The binder, an antibody Fv, covers a largely helical surface of a DUF3509 domain-containing protein from an Alphaproteobacteria bacterium, where hydrophobic side chains lie among polar and charged ones.

Target: MSHASNDPMLELLAQSLIAWRIAGSIRRTSGGAILLRAGRKEIRIEPAPNNLPFRWMVGVDGRERGAISLLAVLRQVRAAIDPGYTPNNRVRIAVSPPVPS

Starting design: VH: EVQLQESGPGLVKPSETLSLTCTVSGFSLDLYYISWVRQPPGKGLEWLGVMLLLGDTNYNSVFKSRLTISKDNSKNQVSLKLSSVTAADTAVYYCARVGYLPVGIDYWGQGTLVTVSS VL: DIVLTQSPDSLAVSLGERATINCRASESLVFLGLNLLHWFQQKPGQPPKLLIYRASNRASGIPDRFSGSGSRTDFTLTISSLQAEDVAVYYCHQNASTTQTFGGGTKVEIK

Predicted complex (target, then binder):
Amino acid sequence: MSHASNDPMLELLAQSLIAWRIAGSIRRTSGGAILLRAGRKEIRIEPAPNNLPFRWMVGVDGRERGAISLLAVLRQVRAAIDPGYTPNNRVRIAVSPPVPS
Amino acid sequence: EVQLQESGPGLVKPSETLSLTCTVSGFSLDLYYISWVRQPPGKGLEWLGVMLLLGDTNYNSVFKSRLTISKDNSKNQVSLKLSSVTAADTAVYYCARVGYLPVGIDYWGQGTLVTVSS
Amino acid sequence: DIVLTQSPDSLAVSLGERATINCRASESLVFLGLNLLHWFQQKPGQPPKLLIYRASNRASGIPDRFSGSGSRTDFTLTISSLQAEDVAVYYCHQNASTTQTFGGGTKVEIK
């Protein structure tokens, strides 16, 4: 990781994997997306296009969903890679339309 | 300015519940984990648990059956409850921020002494 | 739980001389390629203060005389030239496991 100390999203994800005790790998790609591999999943995190009401796009095995906050990114990542995770706060009105699958 | 402040009763009777609050400022509980650590007088540091961003906790296995950590992001507060206390639970209790840079505990509260007295 | 064993329990060192503190873990502290071992300084009546994170990185504002080394299970904190203000108890800490632990502490005094 050549961008260690001033890459807050990458550091937050690494710290979260430690706390969840989930083995994996994280890197920032040359194109600027974060690629996370854990729990037999491939997660891609990148800034959302400026014309959408999201800050981030989170791809799980190629299926994308928008996120409006870092916490939403963490929730989507955790739900994808941690089979024991039961998000009691998952009942929210979705602000992201389903990505074509 | 990052600040953490512990508050709560300094004296707790045996068998009752110790209850403390950590009030934070200068950072968001949406972005940082909070850990609780205690230190019995004249002894070393004991890690109690950490409150994760998504609202779940990791507890020290020794205290797990008696320990609850919770948070209220709207009040900038993280709470600690330890049930069925004995004199062995007399300690200075700290809350502390878990940082990204560096990874690990980077800021500590002032600490508050809780005495369990029969 | 991962046990951290510090040695010695106490250490007396002359001003300007070298102090060496060891921390040994019962299991490897490597996670995601990182040595998750940290060092704290605690002076009487004060909360602990971060000195070294991830085995060898000095925290902000920590003087160059403090250094950390080691990997996996064996770690060392070195104070290259002890100063009067370095009299304290030093703790190692690991967050490589869901139950985090501290070493028992090493008291450093001036001889």
């Amino acid at each position: 990781m050549s961008h260690a100390s001033n890459d807050p999203m990458l550091e937050l994800l690494a710290q979260s994997l430690i706390a969840w005790r989930i083995a994996g790998s994280i890197r920032r790609t040359s194109g600027g997306a974060i690629l996370l591999r854990a729990g037999r999943k491939e997660i891609r995190i990148e800034p959302a296009p400026n014309n959408l009401p999201f800050r981030w796009m989170v791809g799980v095995d190629g299926r994308e969903r928008g996120a409006i906050s870092l916490l939403a990114v963490l929730r989507q990542v955790r739900a994808a890679i941690d089979p024991g995770y039961t998000p009691n706060n998952r009942v929210r009105i979705a602000v992201s339309p389903p990505v074509p699958s | 300015e990052v600040q953490l402040q512990e508050s709560g009763p300094g004296l707790v009777k045996p068998s009752e519940t110790l209850s403390l609050t950590c009030t934070v400022s200068g950072f968001s509980l949406d972005l940082y984990y909070i850990s609780w650590v205690r230190q019995p007088p004249g002894k070393g540091l004991e890690w109690l648990g950490v409150m994760l961003l998504l609202g779940d906790t990791n507890y020290n296995s020794v205290f797990k059956s008696r320990l609850t950590i919770s948070k209220d992001n709207s009040k900038n507060q993280v709470s600690l409850k330890l049930s069925s206390v004995t004199a062995a639970d007399t300690a200075v209790y700290y809350c502390a921020r878990v940082g990204y840079l560096p990874v690990g505990i980077d800021y500590w509260g002032q600490g508050t002494l809780v005495t369990v007295s029969s | 739980d991962i046990v951290l064993t510090q040695s010695p329990d106490s250490l007396a060192v002359s001003l300007g001389e070298r102090a060496t503190i060891n921390c040994r873990a019962s299991e490897s502290l490597v996670f995601l390629g990182l040595n998750l071992l940290h060092w704290f300084q605690q002076k009487p009546g004060q909360p602990p203060k971060l000195l070294i994170y991830r085995a060898s990185n000095r925290a902000s504002g920590i003087p160059d005389r403090f250094s950390g080394s080691g990997s996996r299970t064996d770690f060392t904190l070195t104070i290259s030239s002890l100063q009067a203000e370095d009299v304290a108890v030093y703790y190692c800490h690991q967050n490589a496991s869901t139950t985090q632990t501290f070493g028992g502490g090493t008291k450093v005094e001036i001889k």

All structures and outcomes here are computed, not measured. Binder residues carry the prefix HC (heavy chain) or LC (light chain) and are numbered sequentially along each chain; unprefixed residues belong to the target. Each mutant is made from, and compared with, the reference, meaning the best design so far.

## Mutant 1

HC Leu31Ile alters a CDR-H1 contact with Leu70, and HC Leu53Tyr a CDR-H2 contact with Leu12 and Leu74. Predicted binding is far weaker, and no reliable pose emerges. This leucine patch may not accommodate a bulky phenol or a β-branched side chain, but the two effects cannot be separated.

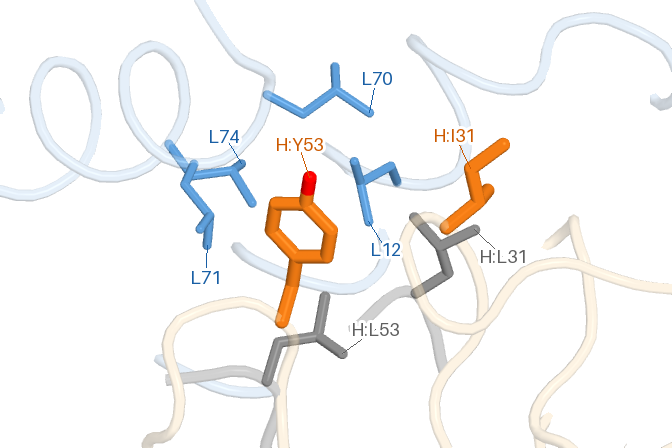
HC Leu53Tyr and HC Leu31Ile, old side chains gray and new orange, with target Leu12, Leu70, Leu71 and Leu74 in blue. These views use one predicted model apiece and draw its polar contacts as dashes; the description keeps to bonds found in a majority of the models.

## Mutant 2

HC Gly99His and HC Tyr100Met in CDR-H3 accompany LC Phe31Leu in CDR-L1. The glycine backbone hydrogen-bonds to Gln15, the tyrosine meets Leu12, and the phenylalanine covers Leu17 and Ile18. The mutant comes out far behind in the prediction and cannot be placed with confidence. Crowding at the glycine site is one possible cause.

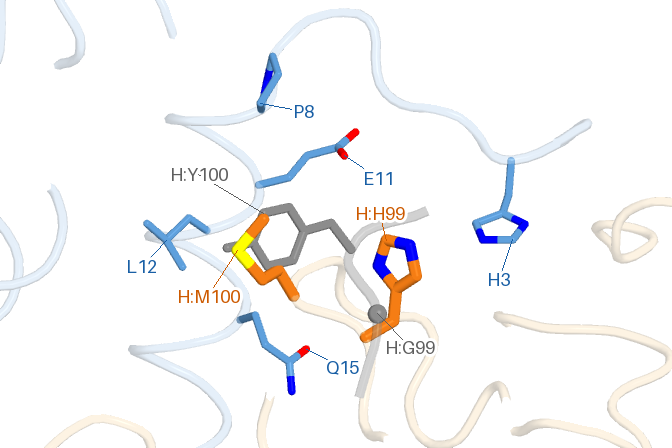
HC Tyr100Met and HC Gly99His with Pro8, Glu11, Leu12 and Gln15.

## Mutant 3

HC Gly99Asn replaces the same glycine at Gln15, while LC Leu36Ile reshapes a contact with Ile18. Predicted affinity falls sharply, leaving the pose uncertain. Suspicion again rests on losing glycine's small size and backbone freedom.

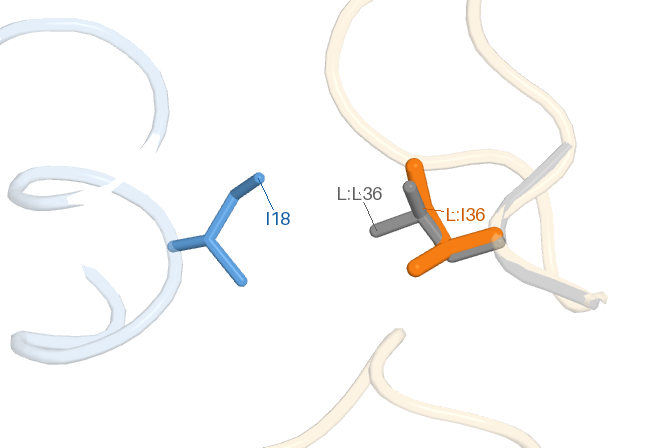
LC Leu36Ile beside Ile18, superimposed on the reference pose.

## Mutant 4

LC Asn95Met replaces a CDR-L3 residue that grazes Ile18. Predicted binding is essentially unchanged, and the reference stays. Methionine brushes Gln15 and Ile18, while HC Gly99 loses its hydrogen bond to Gln15, suggesting that this bond is not indispensable.

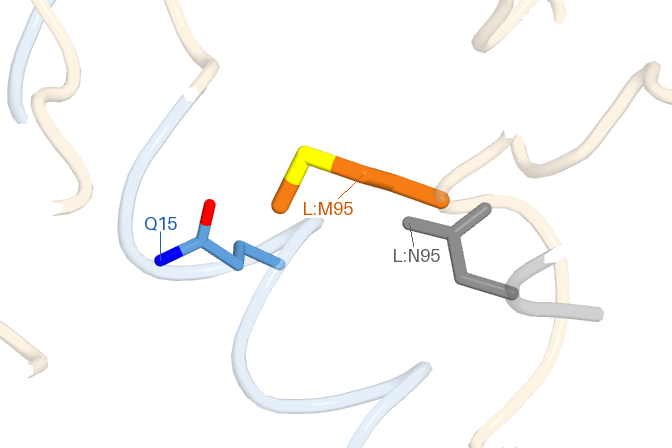
LC Asn95Met beside Gln15.

## Mutant 5

HC Leu31Ser and LC Phe31Arg replace hydrophobic residues, the first touching Leu70 and the second Leu17 and Ile18. The pair is computed to be favorable and becomes the reference.

Serine makes no lasting contact, whereas arginine still lies against Ile18, presumably through its aliphatic stem. The pose shifts: HC Leu54 gains Trp20, LC Thr98 gains Ala19, and LC Arg54 hydrogen-bonds to the Ser5 backbone, while packing of HC Leu101 against Ser5 and LC Leu36 against Ile18 is lost. The benefit may come from this reseating, and neither substitution can be credited alone.

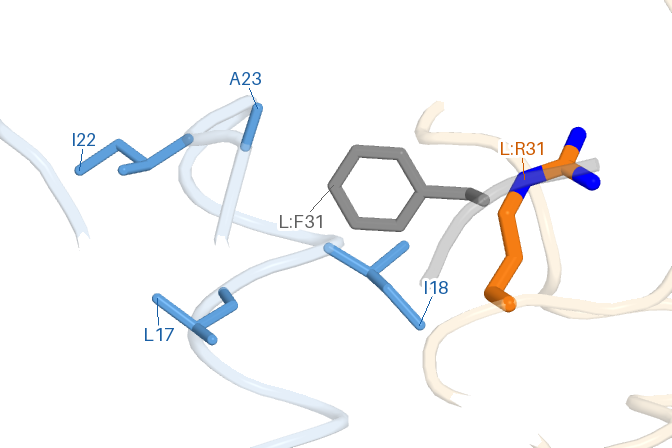
LC Phe31Arg with Leu17, Ile18, Ile22 and Ala23.

## Mutant 6

HC Leu54Phe enlarges a residue nestled among Trp20, Leu71, Leu74, Arg75, Arg78 and Tyr85. HC Leu101Val shortens one touching Pro8, and LC Leu32Glu puts a charge on one contacting Ala14, Leu17, Ile18, Ser25 and Ile26. Predicted binding is much weaker, with no dependable pose. An overfilled pocket or a carboxylate on a nonpolar patch could each be responsible.

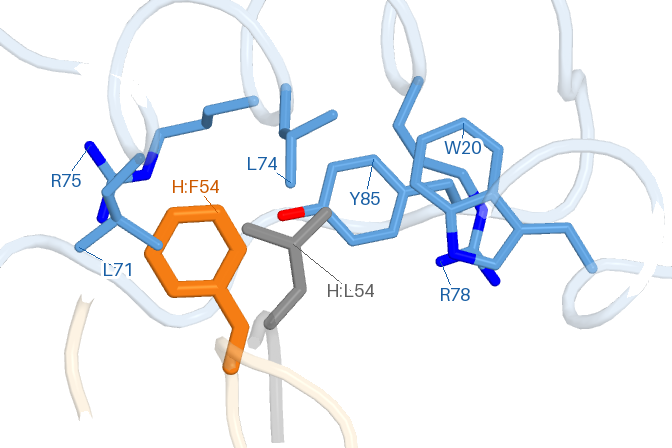
HC Leu54Phe, superimposed on the reference pose, among Trp20, Leu74, Arg78 and Tyr85.

## Mutant 7

HC Asn58Val removes an amide that hydrogen-bonds to Arg21 and the Ala19 backbone; HC Gly99Ser alters the glycine, now only skimming Gln15. Together they are expected to hurt badly, and no convincing complex forms. Valine's side chain cannot hydrogen-bond, although losing the glycine may matter as much.

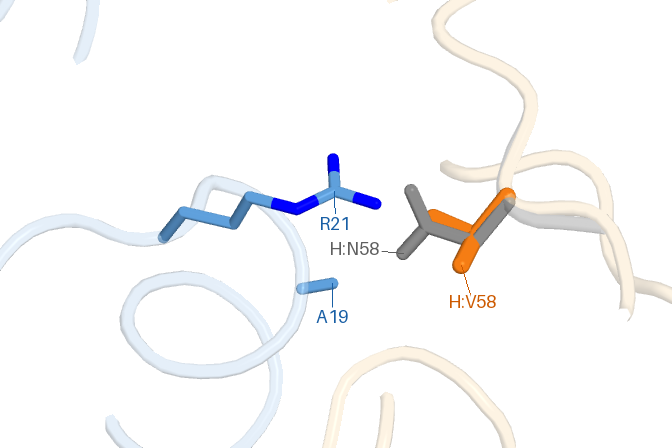
HC Asn58Val, superimposed on the reference pose, with Ala19 and Arg21.

## Mutant 8

LC Thr98Ala trims a CDR-L3 residue that rests against Ala19 and Arg21 and hydrogen-bonds to the latter. Predicted affinity rises, making this the reference. Alanine keeps both packing contacts without the bond. Perhaps the hydroxyl does not repay the cost of shedding water, or the smaller side chain simply fits better.

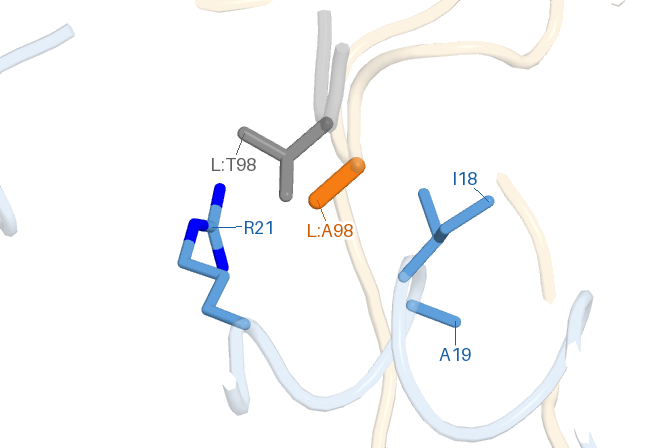
LC Thr98Ala with Ile18, Ala19 and Arg21.

## Mutant 9

HC Ile34Val, HC Asp56Glu and LC Leu36Phe alter, respectively, a residue without stable target contact, a salt bridge to Arg78 and a glancing contact with Ile18. The mutant comes out level in the prediction and is not kept. Glutamate preserves the bridge and phenylalanine packs against Ile18, but HC Leu54 loses Leu71, so gains and losses may cancel.

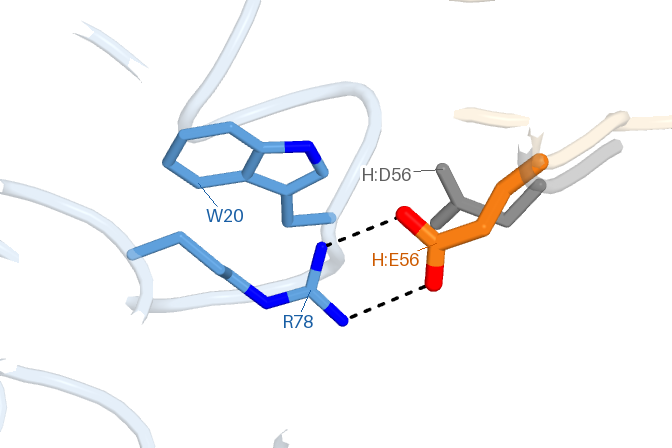
HC Asp56Glu with Trp20 and Arg78.

## Mutant 10

LC Ala96Leu enlarges a CDR-L3 residue in light contact with Ile18. It is computed to be strongly unfavorable, and the pose becomes unreliable. The position probably lacks room for leucine, whether against the target or within the loop.

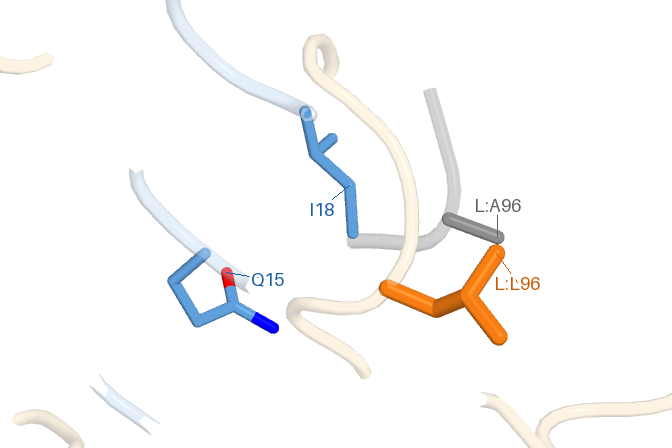
LC Ala96Leu with Gln15 and Ile18.

## Mutant 11

HC Asp56Glu and LC Arg31Lys conserve the charges of residues contacting Arg78 and Ile18, respectively. Predicted affinity holds steady, and the reference is retained. Both contacts survive, suggesting that either site accepts a chemically similar side chain.

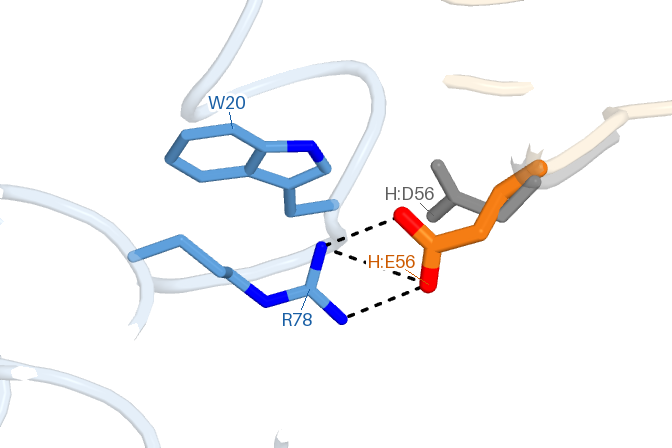
HC Asp56Glu beside Trp20 and Arg78.

## Mutant 12

HC Asp56Glu, at the Arg78 bridge, is paired with HC Val103Pro, at a CDR-H3 contact with Glu11. The combination is computed to be neutral and is set aside. The bridge persists and proline still meets Glu11, which may explain the tolerance, although LC Leu32 loses Leu17.

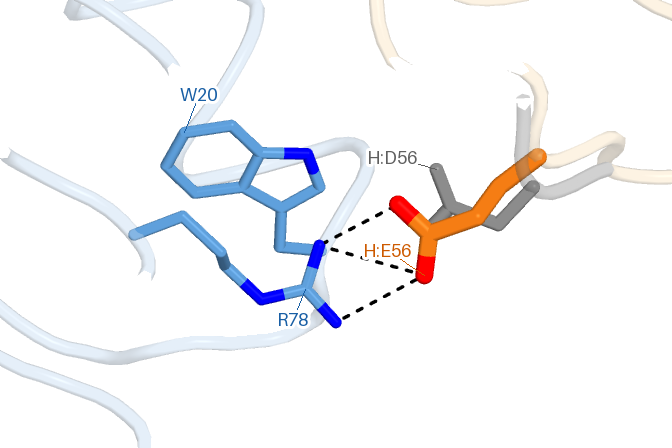
Trp20 and Arg78 with HC Asp56Glu.

## Mutant 13

HC Tyr33Pro removes a side chain that lies against Leu12 and Gln15 and hydrogen-bonds to Ser16. HC Leu101Ser changes a contact with Asn6 and Pro8, and LC Asn95Met a marginal one with Ile18. The mutant comes out ahead in the prediction and becomes the reference.

Proline has no persistent target contact, serine hydrogen-bonds to Asn6 while keeping Pro8, and methionine packs against Gln15. A small polar residue plausibly suits the target's N-terminal loop. The methionine is neutral alone in an earlier background, but each substitution's share here is unresolved.

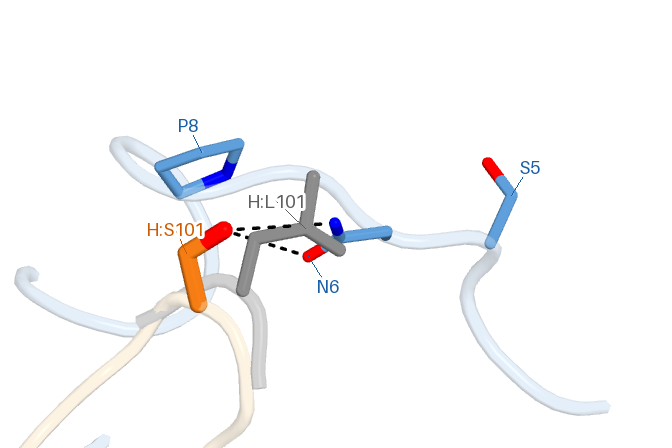
HC Leu101Ser with Ser5, Asn6 and Pro8.

## Mutant 14

HC Leu54Lys replaces the leucine in the pocket around Trp20, and HC Tyr100Pro a ring spanning Pro8, Glu11, Leu12 and Leu70. Predicted affinity falls steeply, and no trustworthy pose remains. Lysine may be repelled by Arg75 and Arg78, while proline may sacrifice packing and distort CDR-H3.

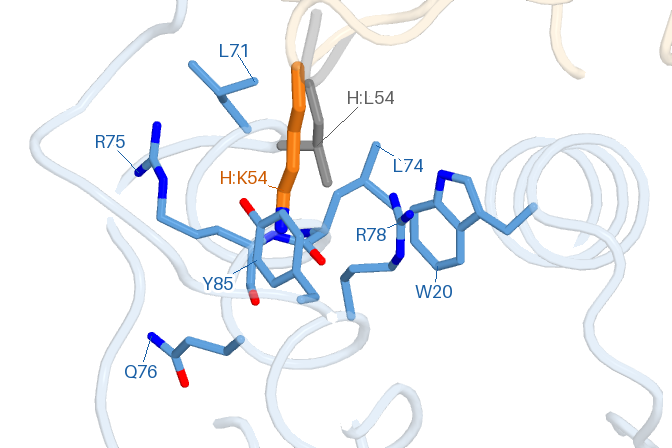
HC Leu54Lys, superimposed on the reference pose, among Trp20, Leu74, Arg75 and Arg78.

## Mutant 15

HC Gly55Tyr adds a ring at a CDR-H2 position with no consistent target contact. Predicted binding is about the same, so glycine stays. Tyrosine only grazes Arg92, apparently too lightly to matter.

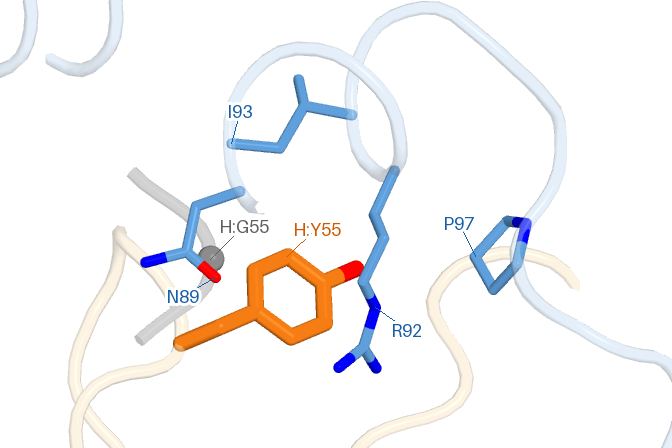
HC Gly55Tyr with Asn89, Arg92, Ile93 and Pro97.

## Mutant 16

HC Asp56Ile removes the charged partner of Arg78, and HC Tyr100Met the ring over Pro8, Glu11, Leu12 and Leu70. The mutant comes out behind in the prediction.

Isoleucine settles against Trp20, and methionine retains only Leu12. In a shifted pose, LC Leu34 reaches Glu11, LC Leu36 reaches Gln15 and LC Arg54 bonds to the Ser5 backbone, but HC Gly99 loses its bond to Gln15 and LC Leu32 leaves Leu17 and Ile18. The new contacts seemingly fail to repay the losses.

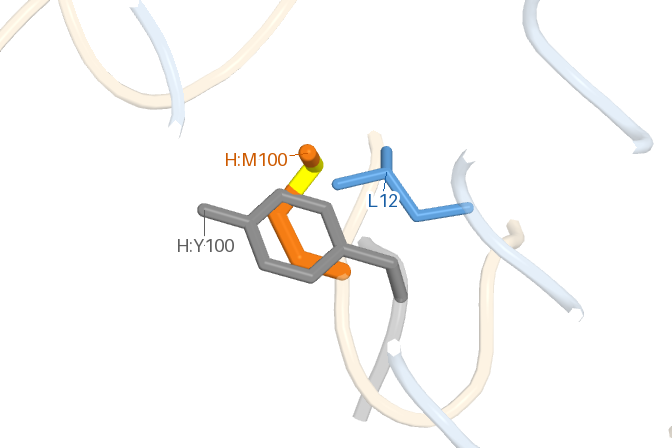
HC Tyr100Met beside Leu12, with the reference superimposed on the mutant's pose.

## Mutant 17

LC Gly33Val alters a residue without regular target contact, and LC Met95Gln one lying against Gln15. Predicted affinity scarcely moves, and neither is adopted. Valine stays uninvolved and glutamine brushes Gln15 and Ile18, suggesting that close packing at LC position 95 contributes little.

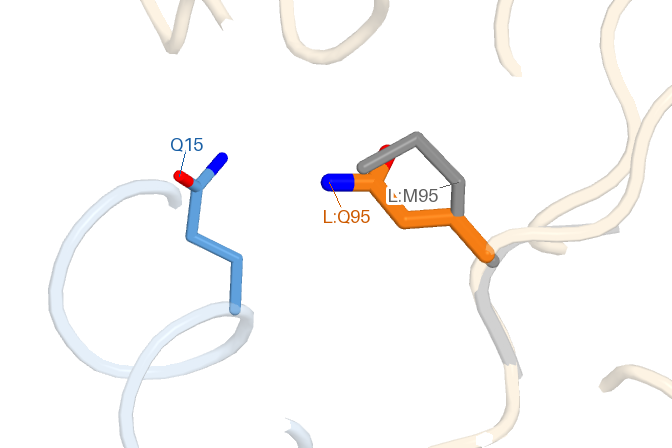
LC Met95Gln beside Gln15.

## Mutant 18

HC Asp56Tyr alone replaces the salt-bridge partner of Arg78. Predicted binding is far weaker. Tyrosine lies against the arginine but cannot complement its charge. Since mutants with glutamate here hold level and the one with isoleucine falls behind, negative charge is probably what matters, with bulk a possible further cost.

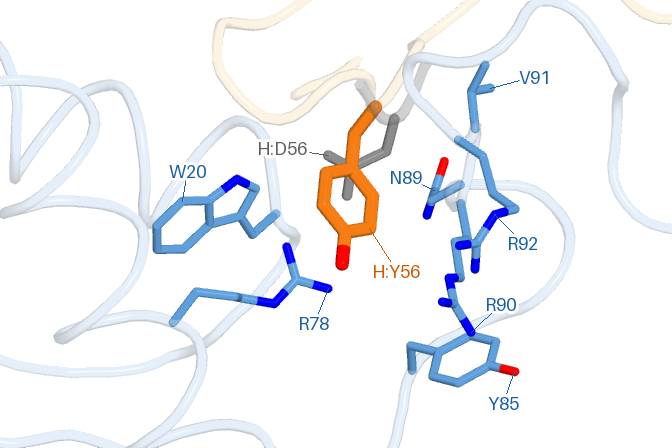
HC Asp56Tyr with Trp20, Arg78, Tyr85 and Arg92.

## What the predictions favor

The best design is mutant 13, which comes out far ahead of the start in the prediction and has a confidently modelled interface. It carries HC Leu31Ser, HC Tyr33Pro, HC Leu101Ser, LC Phe31Arg, LC Asn95Met and LC Thr98Ala.

Final design: VH: EVQLQESGPGLVKPSETLSLTCTVSGFSLDSYPISWVRQPPGKGLEWLGVMLLLGDTNYNSVFKSRLTISKDNSKNQVSLKLSSVTAADTAVYYCARVGYSPVGIDYWGQGTLVTVSS VL: DIVLTQSPDSLAVSLGERATINCRASESLVRLGLNLLHWFQQKPGQPPKLLIYRASNRASGIPDRFSGSGSRTDFTLTISSLQAEDVAVYYCHQMASATQTFGGGTKVEIK

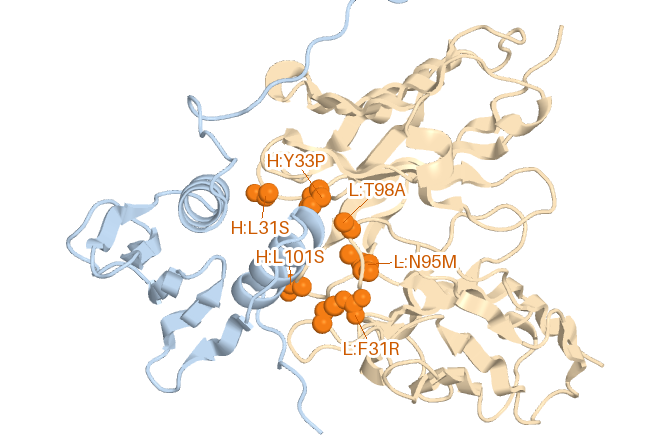
The final complex, with the target pale blue, the binder pale orange and side chains that differ from the start as orange spheres.

The predictions favor aliphatic anchors at HC Leu54, between Trp20 and the helix bearing Leu74, and at LC Leu32, over Leu17 and Ile18, together with an aromatic ring at HC Tyr100. Polar contacts accompany them: HC Asn58 bonds to Ala19 and Arg21, HC Ser101 to Asn6 and the HC Gly99 backbone to Gln15, while LC Arg54 pairs with Glu11. These preferences are inferred from contacts and combined substitutions. Single substitutions give firmer support to an acid at HC position 56, facing Arg78, and to small side chains at LC positions 96 and 98.

The predictions disfavor removing that acid or placing leucine's bulk at LC position 96. Less certainly, they argue against charging either leucine anchor, enlarging HC Leu53 or HC Leu54, and replacing HC Asn58, HC Gly99 or HC Tyr100. HC position 55 and LC position 95 appear more forgiving.